The target was a polyketide cyclase from Xanthomonadales.

Target sequence: MASKADIATEFLSLCASGKVREAYDRHVAENFRHHNAYFPGDRDALLTAMEQSAQSEPNKSFTVRQTIESADRVAVMSHLRRAQVDLEYAVVHILRFEQGRIVEMWDVAQEIPRDSPNQLGMF

Starting nanobody sequence: QWQLVESGGGLVQAGGSLRLSCTASGFTVSDYHMGWYRQTAGNEREWVAFILTSGSTRYADSVKGRFTISRDNAKNTVYLQMNSLKPEDTAVYYCAALTSPFGGYSWGQGTPVTVSS

This is the structural model for those sequences.
């Protein structure tokens, strides 16, 4: 059985590359709910939003930098680049699993400034 | 509820100018990256211009030197000044606020612009 971290990484990478329905079909439970502040919390609202984003902005890149797995959930820290608008983010997703499927997701993101006094960077 | 309302579209002769306005309610325009997109029938929306929270601006190559995006924080409004208009600029123009790092947007209803030859 693939680890929760492996499943979380594949799910997010598929979504970021525009293969959102494939990601949902493989890994997401029917009773899935999410906590993104900008969309209704139901399964279909986020699915639709991510498909529309991929169509509008196909050249995003998304790289998982860390995973932390404990009990029923995974935290995933990722670097997101939106090259079309020259923006970069550090993004943290938390994914909760039941019976090998994703049932709940949280996300937060911080825009990475061009100038930072922290020479170690975000990653 | 967040709302974006575009205005200022219309019919104009090639070589002419229009100024589009986008007034926001429910949020402060200076807290978000704001932009303009346009769409012709049967096509996906095309990015036109962007103004960042810092005030920095960016433009698609097809409009550089002709279009200017600006922001008036007192009126909670973003503008697109369109000069030297060409028939290929004909589209419905949409105001957008960037709401999610995966490219999520809050969209206005659009304002049509027609540039006649």
């Amino acid at each position: 059985m693939a680890s929760k971290a492996d499943i979380a990484t594949e799910f997010l990478s598929l979504c970021a590359s525009g293969k959102v329905r494939e990601a949902y079909d493989r890994h997401v439970a029917e009773n899935f709910r999410h906590h993104n502040a900008y969309f209704p919390g139901d399964r279909d609202a986020l699915l639709t939003a991510m498909e529309q984003s991929a169509q509008s902005e196909p050249n995003k890149s998304f790289t998982v930098r860390q995973t932390i797995e404990s009990a029923d959930r995974v935290a995933v820290m990722s670097h997101l680049r939106r090259a079309q608008v020259d923006l970069e983010y550090a993004v943290v997703h938390i994914l909760r699993f039941e019976q090998g499927r994703i049932v709940e997701m949280w996300d937060v993101a911080q825009e990475i400034p061009r100038d930072s006094p922290n020479q170690l960077g975000m990653f | 509820q967040w709302q974006l309302v575009e205005s200022g579209g219309g019919l104009v002769q090639a070589g002419g100018s229009l100024r589009l306005s986008c007034t926001a309610s429910g949020f402060t325009v200076s807290d978000y990256h704001m932009g303009w997109y346009r769409q012709t029938a049967g096509n996906e929306r095309e990015w036109v211009a962007f103004i960042l929270t810092s005030g920095s601006t960016r433009y698609a190559d097809s409009v550089k030197g002709r279009f200017t995006i600006s922001r008036d924080n007192a009126k909670n409004t973003v503008y697109l000044q369109m000069n030297s208009l060409k028939p290929e600029d004909t589209a419905v123009y949409y105001c957008a606020a960037l709401t999610s790092p995966f490219g999520g947007y809050s969209w206005g209803q659009g304002t049509p612009v027609t540039v006649s030859s």

All structures and binding outcomes described here were computed, and none was measured.

The first mutant changed the binder's threonine 99 to lysine in CDR3. The starting design could not be placed reliably on the target, so the threonine had no known contacts. The mutation was predicted to be helpful and was kept. A pose emerged in which Lys99 only grazed the target's Tyr38, too little contact to explain the gain.

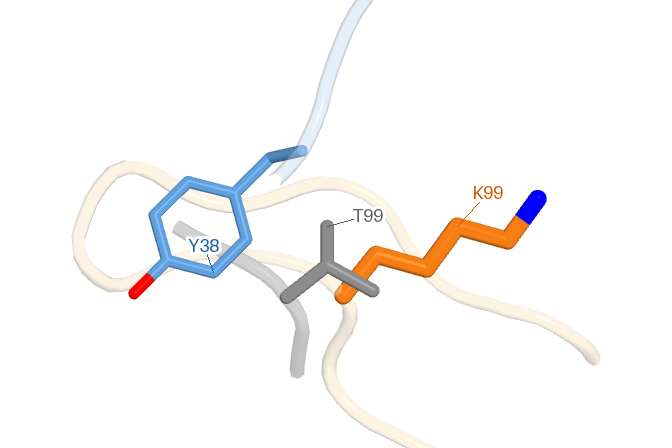
Threonine 99 to lysine near the target's Tyr38, with the old side chain in gray, the new one in orange and target residues in blue. Throughout, dashed lines are the polar contacts of just the one model drawn; the discussion ignores those that don't recur across predictions.

The next mutant combined arginine 58 to leucine in CDR2 with serine 100 to lysine in CDR3. Arg58 had packed against the target's Asp86 and like-charged Arg114, hydrogen-bonded to the Asp86 backbone and formed a salt bridge with Glu111. Ser100 had rested on the target's Tyr38 and Phe39. The pair was expected to hurt and was dropped. No dependable pose remained, and either mutation could have been responsible.

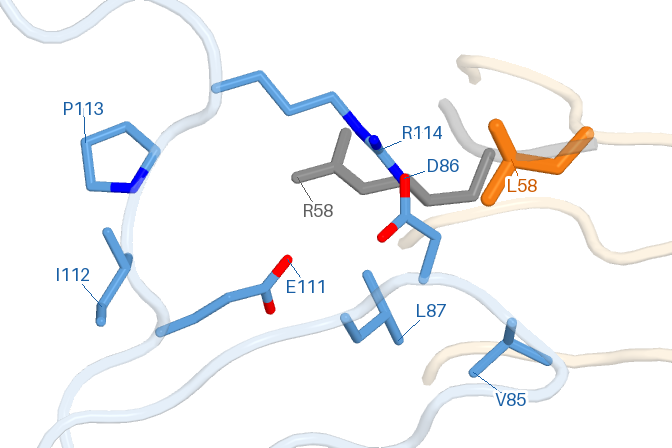
Arginine 58 to leucine, with the target's Val85 to Leu87 and Glu111 to Arg114.

Changing arginine 58 to glycine, on its own, removed the side chain that had reached the target's Asp86 and Glu111. This was predicted to be harmful, so arginine stayed. The binder's placement became uncertain, suggesting that the arginine's polar contacts and packing had helped to anchor it.

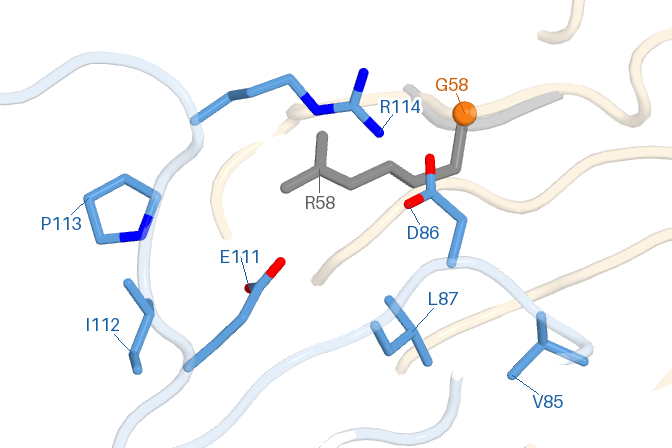
Arginine 58 to glycine, laid onto the earlier pose near the target's Asp86, Glu111 and Arg114.

Serine 100 to isoleucine put a branched hydrophobic side chain where a small polar one had met the target's Tyr38 and Phe39. Expected to hurt, the mutation was discarded. The complex lost its well-defined pose, perhaps because there was little room beside those aromatic rings.

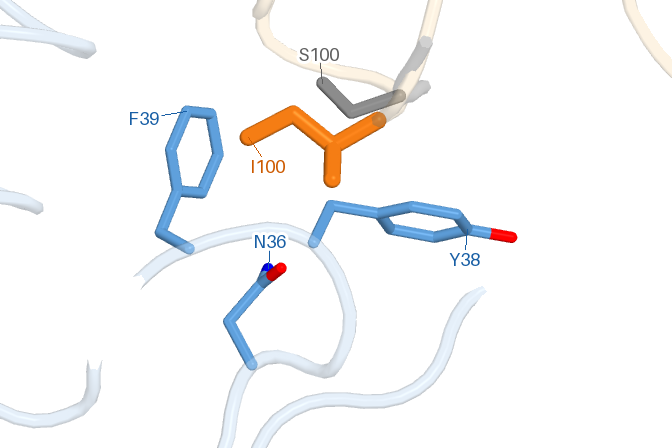
Serine 100 to isoleucine beside the target's Asn36, Tyr38 and Phe39.

Arginine 58 to tyrosine came together with tyrosine 105 to glutamine in CDR3. Arg58 had engaged the target's Asp86 and Glu111, while Tyr105 had hydrogen-bonded to the target's Arg82. The combination was predicted to be very harmful and was not kept. No trustworthy pose was found. Losing polar anchors in both loops may have mattered, but the effects could not be separated.

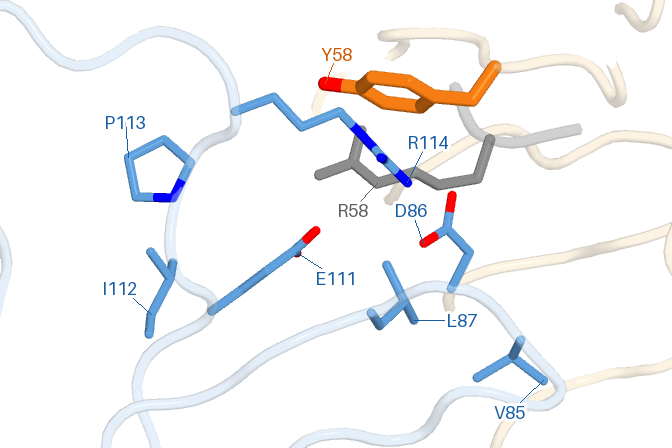
Arginine 58 to tyrosine near the target's Asp86, Glu111 and Arg114.

Another mutant paired serine 54 to aspartate in CDR2 with leucine 98 to glutamate in CDR3. Ser54 had brushed the target's Glu111, and Leu98 had lain against the target's Arg82. Together the mutations were expected to help, and both were carried forward. Asp54 found no lasting partner, whereas Glu98 formed a salt bridge with Arg82. That charge pairing plausibly outweighed some packing lost at the binder's Arg58, Ser100 and Pro101, although neither mutation was tested alone.

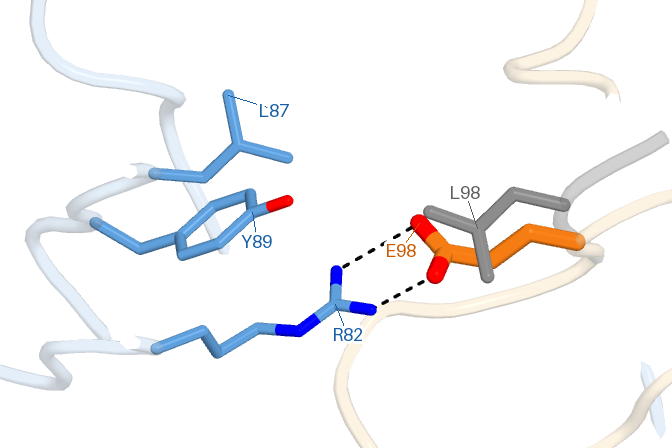
Leucine 98 to glutamate among the target's Arg82, Leu87 and Tyr89.

Phenylalanine 102 to methionine replaced a CDR3 ring that had packed on the target's strand residues Val91, His93, Asp107 and Ala109. The swap was predicted to be harmless but no improvement, and phenylalanine remained. Met102 made only glancing contact with the target's Met50 and Asp107. The contacts did not explain why the lost packing was tolerated.

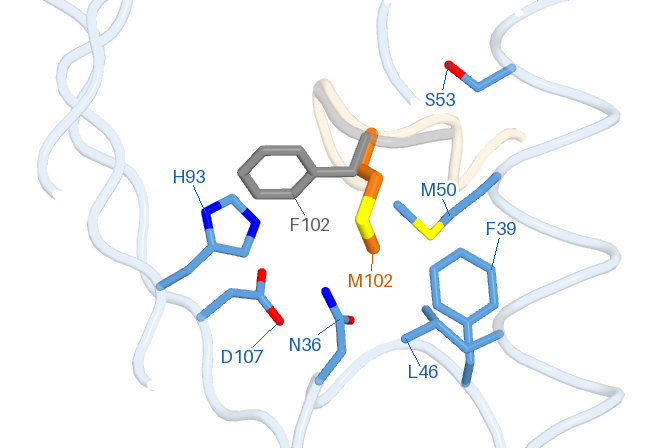
Phenylalanine 102 to methionine, with target residues including Met50, His93 and Asp107.

Glycine 104 to leucine added a side chain at a CDR3 position that had only skimmed the target's Phe39. It was expected neither to help nor to hurt, leaving the best design so far unchanged. Leu104 packed against the target's Phe39, Ala49 and Met50, and the binder's Tyr37, Glu98 and Lys99 gained contacts too. Extra contact alone was apparently not enough.

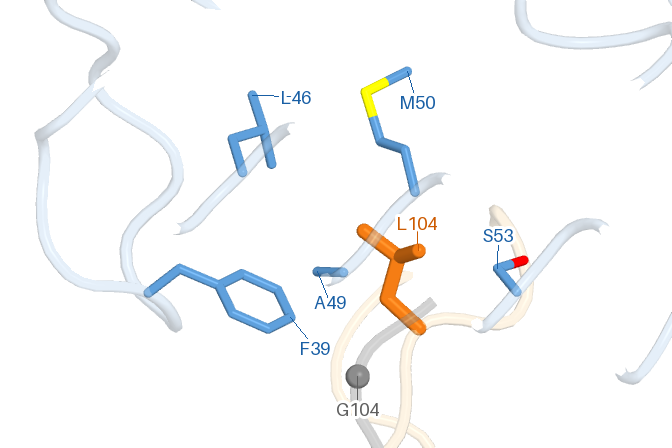
Glycine 104 to leucine near the target's Phe39, Ala49 and Met50.

Glutamate 98 to leucine, a reversion, was tried alongside lysine 99 to arginine. Glu98 had held the salt bridge to the target's Arg82, and Lys99 had by then settled against the target's Tyr38. This mutant was predicted to be harmful and was set aside. Leu98 still packed on Arg82 but could not pair with its charge, and Arg99 scarcely reached Tyr38. Since packing increased elsewhere, the missing salt bridge was a likely cause, though Arg99 may have contributed.

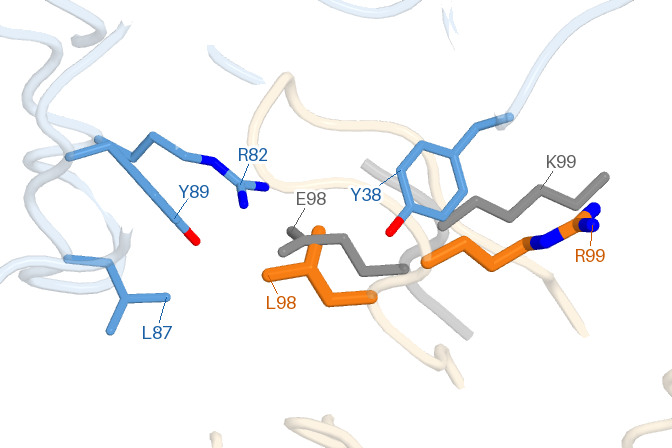
Glutamate 98 to leucine and lysine 99 to arginine, with the target's Tyr38, Arg82, Leu87 and Tyr89.

Glycine 104 to serine introduced a small hydroxyl-bearing side chain where glycine had lightly touched the target's Phe39. Predicted to be helpful, it joined the best design so far. Ser104 packed on Phe39 and hydrogen-bonded to the backbone of Ala49 in a target helix. The binder's Ser100 and Pro101 also settled on the target's Tyr38, and the Pro101 backbone hydrogen-bonded to the target's Arg82. Because leucine's bulk had brought no gain, the new hydrogen bonds probably mattered more than filling space.

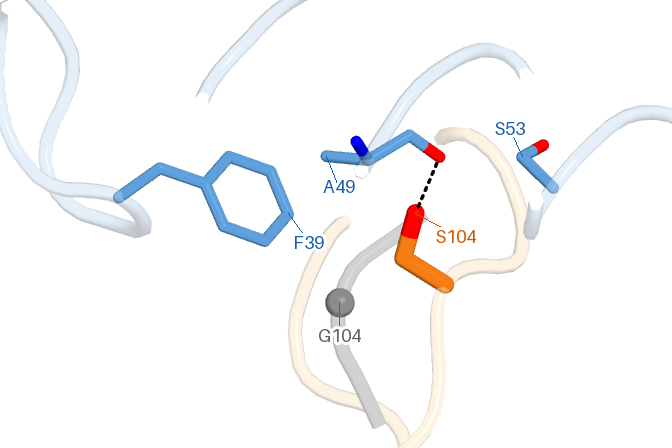
Glycine 104 to serine beside the target's Phe39, Ala49 and Ser53.

Arginine 58 to glutamate was then coupled with serine 104 to threonine. At this stage Arg58 merely sat near the target's positive Arg114, while Ser104 contacted the target's Phe39 and Ala49. These mutations were expected to hurt, and neither was retained. Glu58 traded one like-charge neighbor for another, the target's Asp86, and Thr104 kept the Phe39 packing without the hydrogen bond. Either could have accounted for the setback.

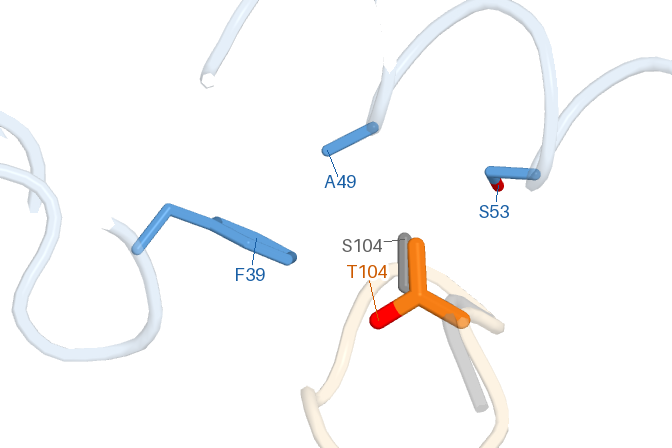
Serine 104 to threonine beside the target's Phe39, Ala49 and Ser53.

Leucine 52 to valine shortened a CDR2 side chain that had leaned on the target's Leu87. It was predicted to be very helpful and was adopted. Val52 hardly touched Leu87, but the binder's His33 in CDR1 now packed there, and framework Tyr37 packed on the target's Ser56 and hydrogen-bonded to its backbone. The smaller residue may have let the surrounding binder surface sit closer.

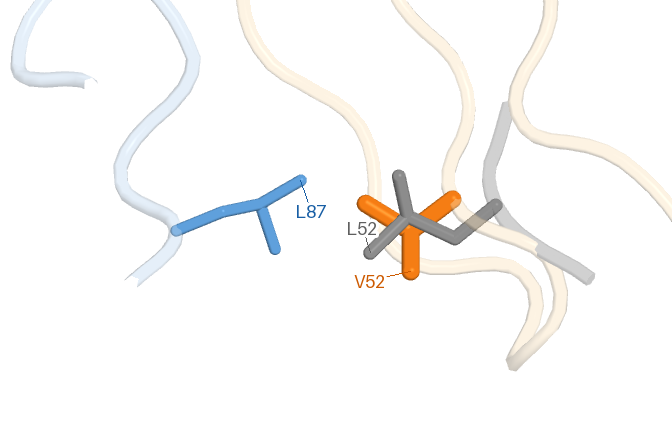
Leucine 52 to valine next to the target's Leu87.

Phenylalanine 50 to tryptophan enlarged a CDR2 ring that had covered the target's Val85 and Leu87. The mutation was expected to hurt badly and was rejected. Trp50 retained only Val85, and the binder's Tyr37 lost its packing on the target's Ser56. The larger ring probably disturbed a close fit over this hydrophobic patch.

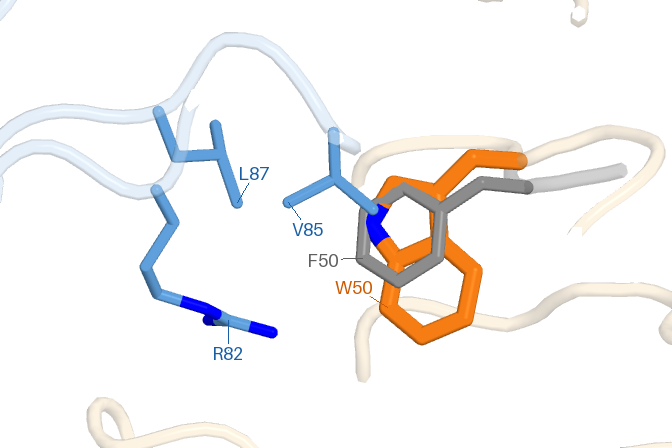
Phenylalanine 50 to tryptophan, with the target's Arg82, Val85 and Leu87.

The next mutation was phenylalanine 102 to leucine. In the best design so far, Phe102 packed on the target's Leu80 and Val91, and its backbone hydrogen-bonded to the target's Ser53 and Lys60. Leucine was predicted to be very harmful, so the ring stayed. Leu102 lay against the target's Phe39 instead, and despite some new packing elsewhere, the binder's Tyr37 lost its hydrogen bonds to the target's Ser56 and Gln84. Methionine had been tolerated in an earlier design, so leucine's branched shape or the binder's changed seating may have made the difference.

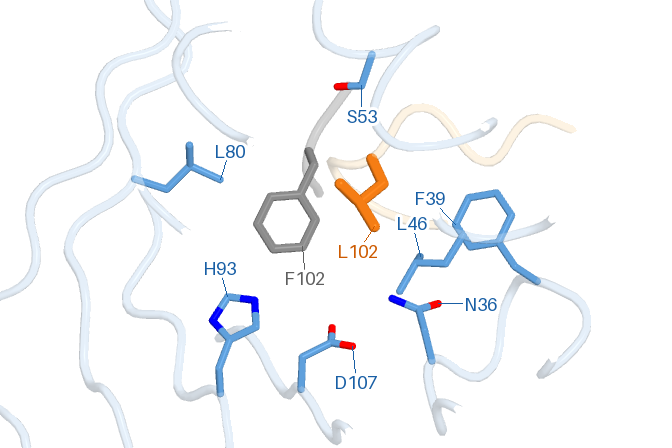
Phenylalanine 102 to leucine among target residues including Phe39, Ser53 and Leu80.

Tyrosine 105 to leucine removed a side chain that had packed on the target's Ser56 and hydrogen-bonded to its Glu57 and Arg82. This was expected to hurt greatly and was not carried forward. Leu105 made only a backbone hydrogen bond to the target's Gln52, and the binder's Tyr37 let go of the target's Ser56 and Gln84. The tyrosine's reach and hydroxyl likely suited this charged patch in a way leucine could not.

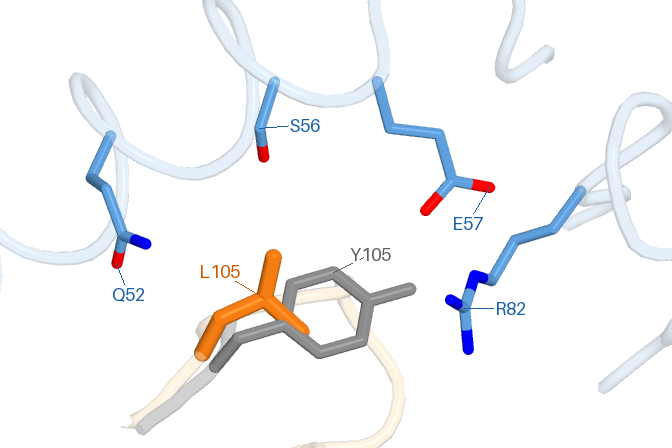
Tyrosine 105 to leucine, with the target's Gln52, Ser56, Glu57 and Arg82.

Serine 100 to isoleucine returned, this time with glycine 103 to asparagine in CDR3. Ser100 had rested on the target's Tyr38 and Phe39, and the Gly103 backbone had hydrogen-bonded to the target's Ser56. Predicted to be very harmful, the pair was dropped. Ile100 only grazed the target's Tyr38, Tyr89 and Ala109, Asn103 hydrogen-bonded to the target's Ser53, and the binder's Tyr37 and Pro101 lost hydrogen bonds. Added bulk may have displaced the loop, consistent with the earlier isoleucine result, but the asparagine's share was unknown.

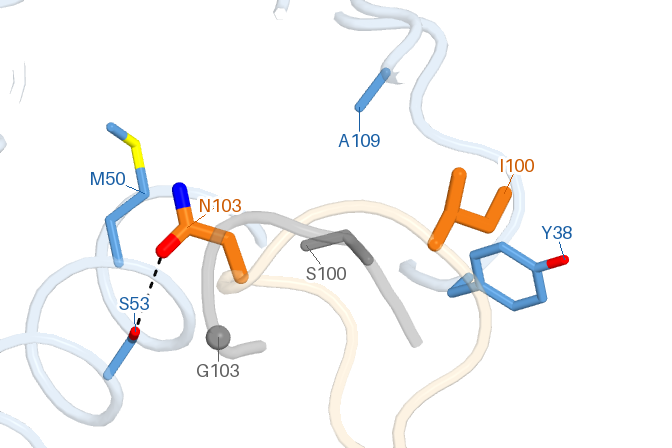
Serine 100 to isoleucine and glycine 103 to asparagine, with the old binder laid onto the new pose near the target's Tyr38, Met50, Ser53 and Ala109.

The best design overall carried leucine 52 to valine, serine 54 to aspartate, leucine 98 to glutamate, threonine 99 to lysine and glycine 104 to serine. It had a confidently modelled interface and was predicted to be a far better binder than the start.

Final sequence: QWQLVESGGGLVQAGGSLRLSCTASGFTVSDYHMGWYRQTAGNEREWVAFIVTDGSTRYADSVKGRFTISRDNAKNTVYLQMNSLKPEDTAVYYCAAEKSPFGSYSWGQGTPVTVSS

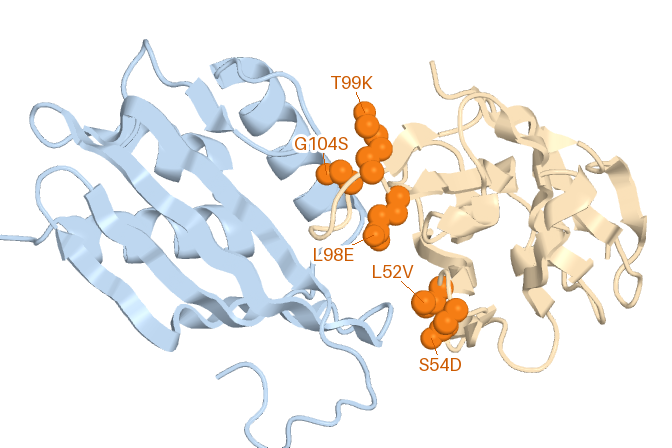
The final complex, with the target in pale blue, the binder in pale orange and side chains that differ from the start as orange spheres.

Against this target, the predictions favored a CDR3 that mixed small residues with aromatic anchors. Serines at binder positions 100 and 104 suited the target's Tyr38 and Phe39 loop, with Ser104 also reaching the backbone of the target's Ala49. Between them, Pro101 packed on the target's Tyr38, Tyr89 and Ala109, Phe102 covered its Leu80 and Val91, and Gly103 hydrogen-bonded to its Ser56. The target's Arg82 was best met by an acid at binder position 98 and a tyrosine at 105.

Outside CDR3, they favored moderate bulk around the target's Val85 and Leu87, supplied by the binder's His33 and Phe50 with a short valine at 52. The binder's Arg58 ended in a salt bridge with the target's Asp86, while framework Tyr37 and Trp47 engaged the target's Gln84. The predictions argued against replacing Arg58, or placing tryptophan at 50, isoleucine at 100 or leucine at 102 or 105. Once Tyr37 had settled on the target's Ser56, every mutant that loosened that contact was expected to hurt badly.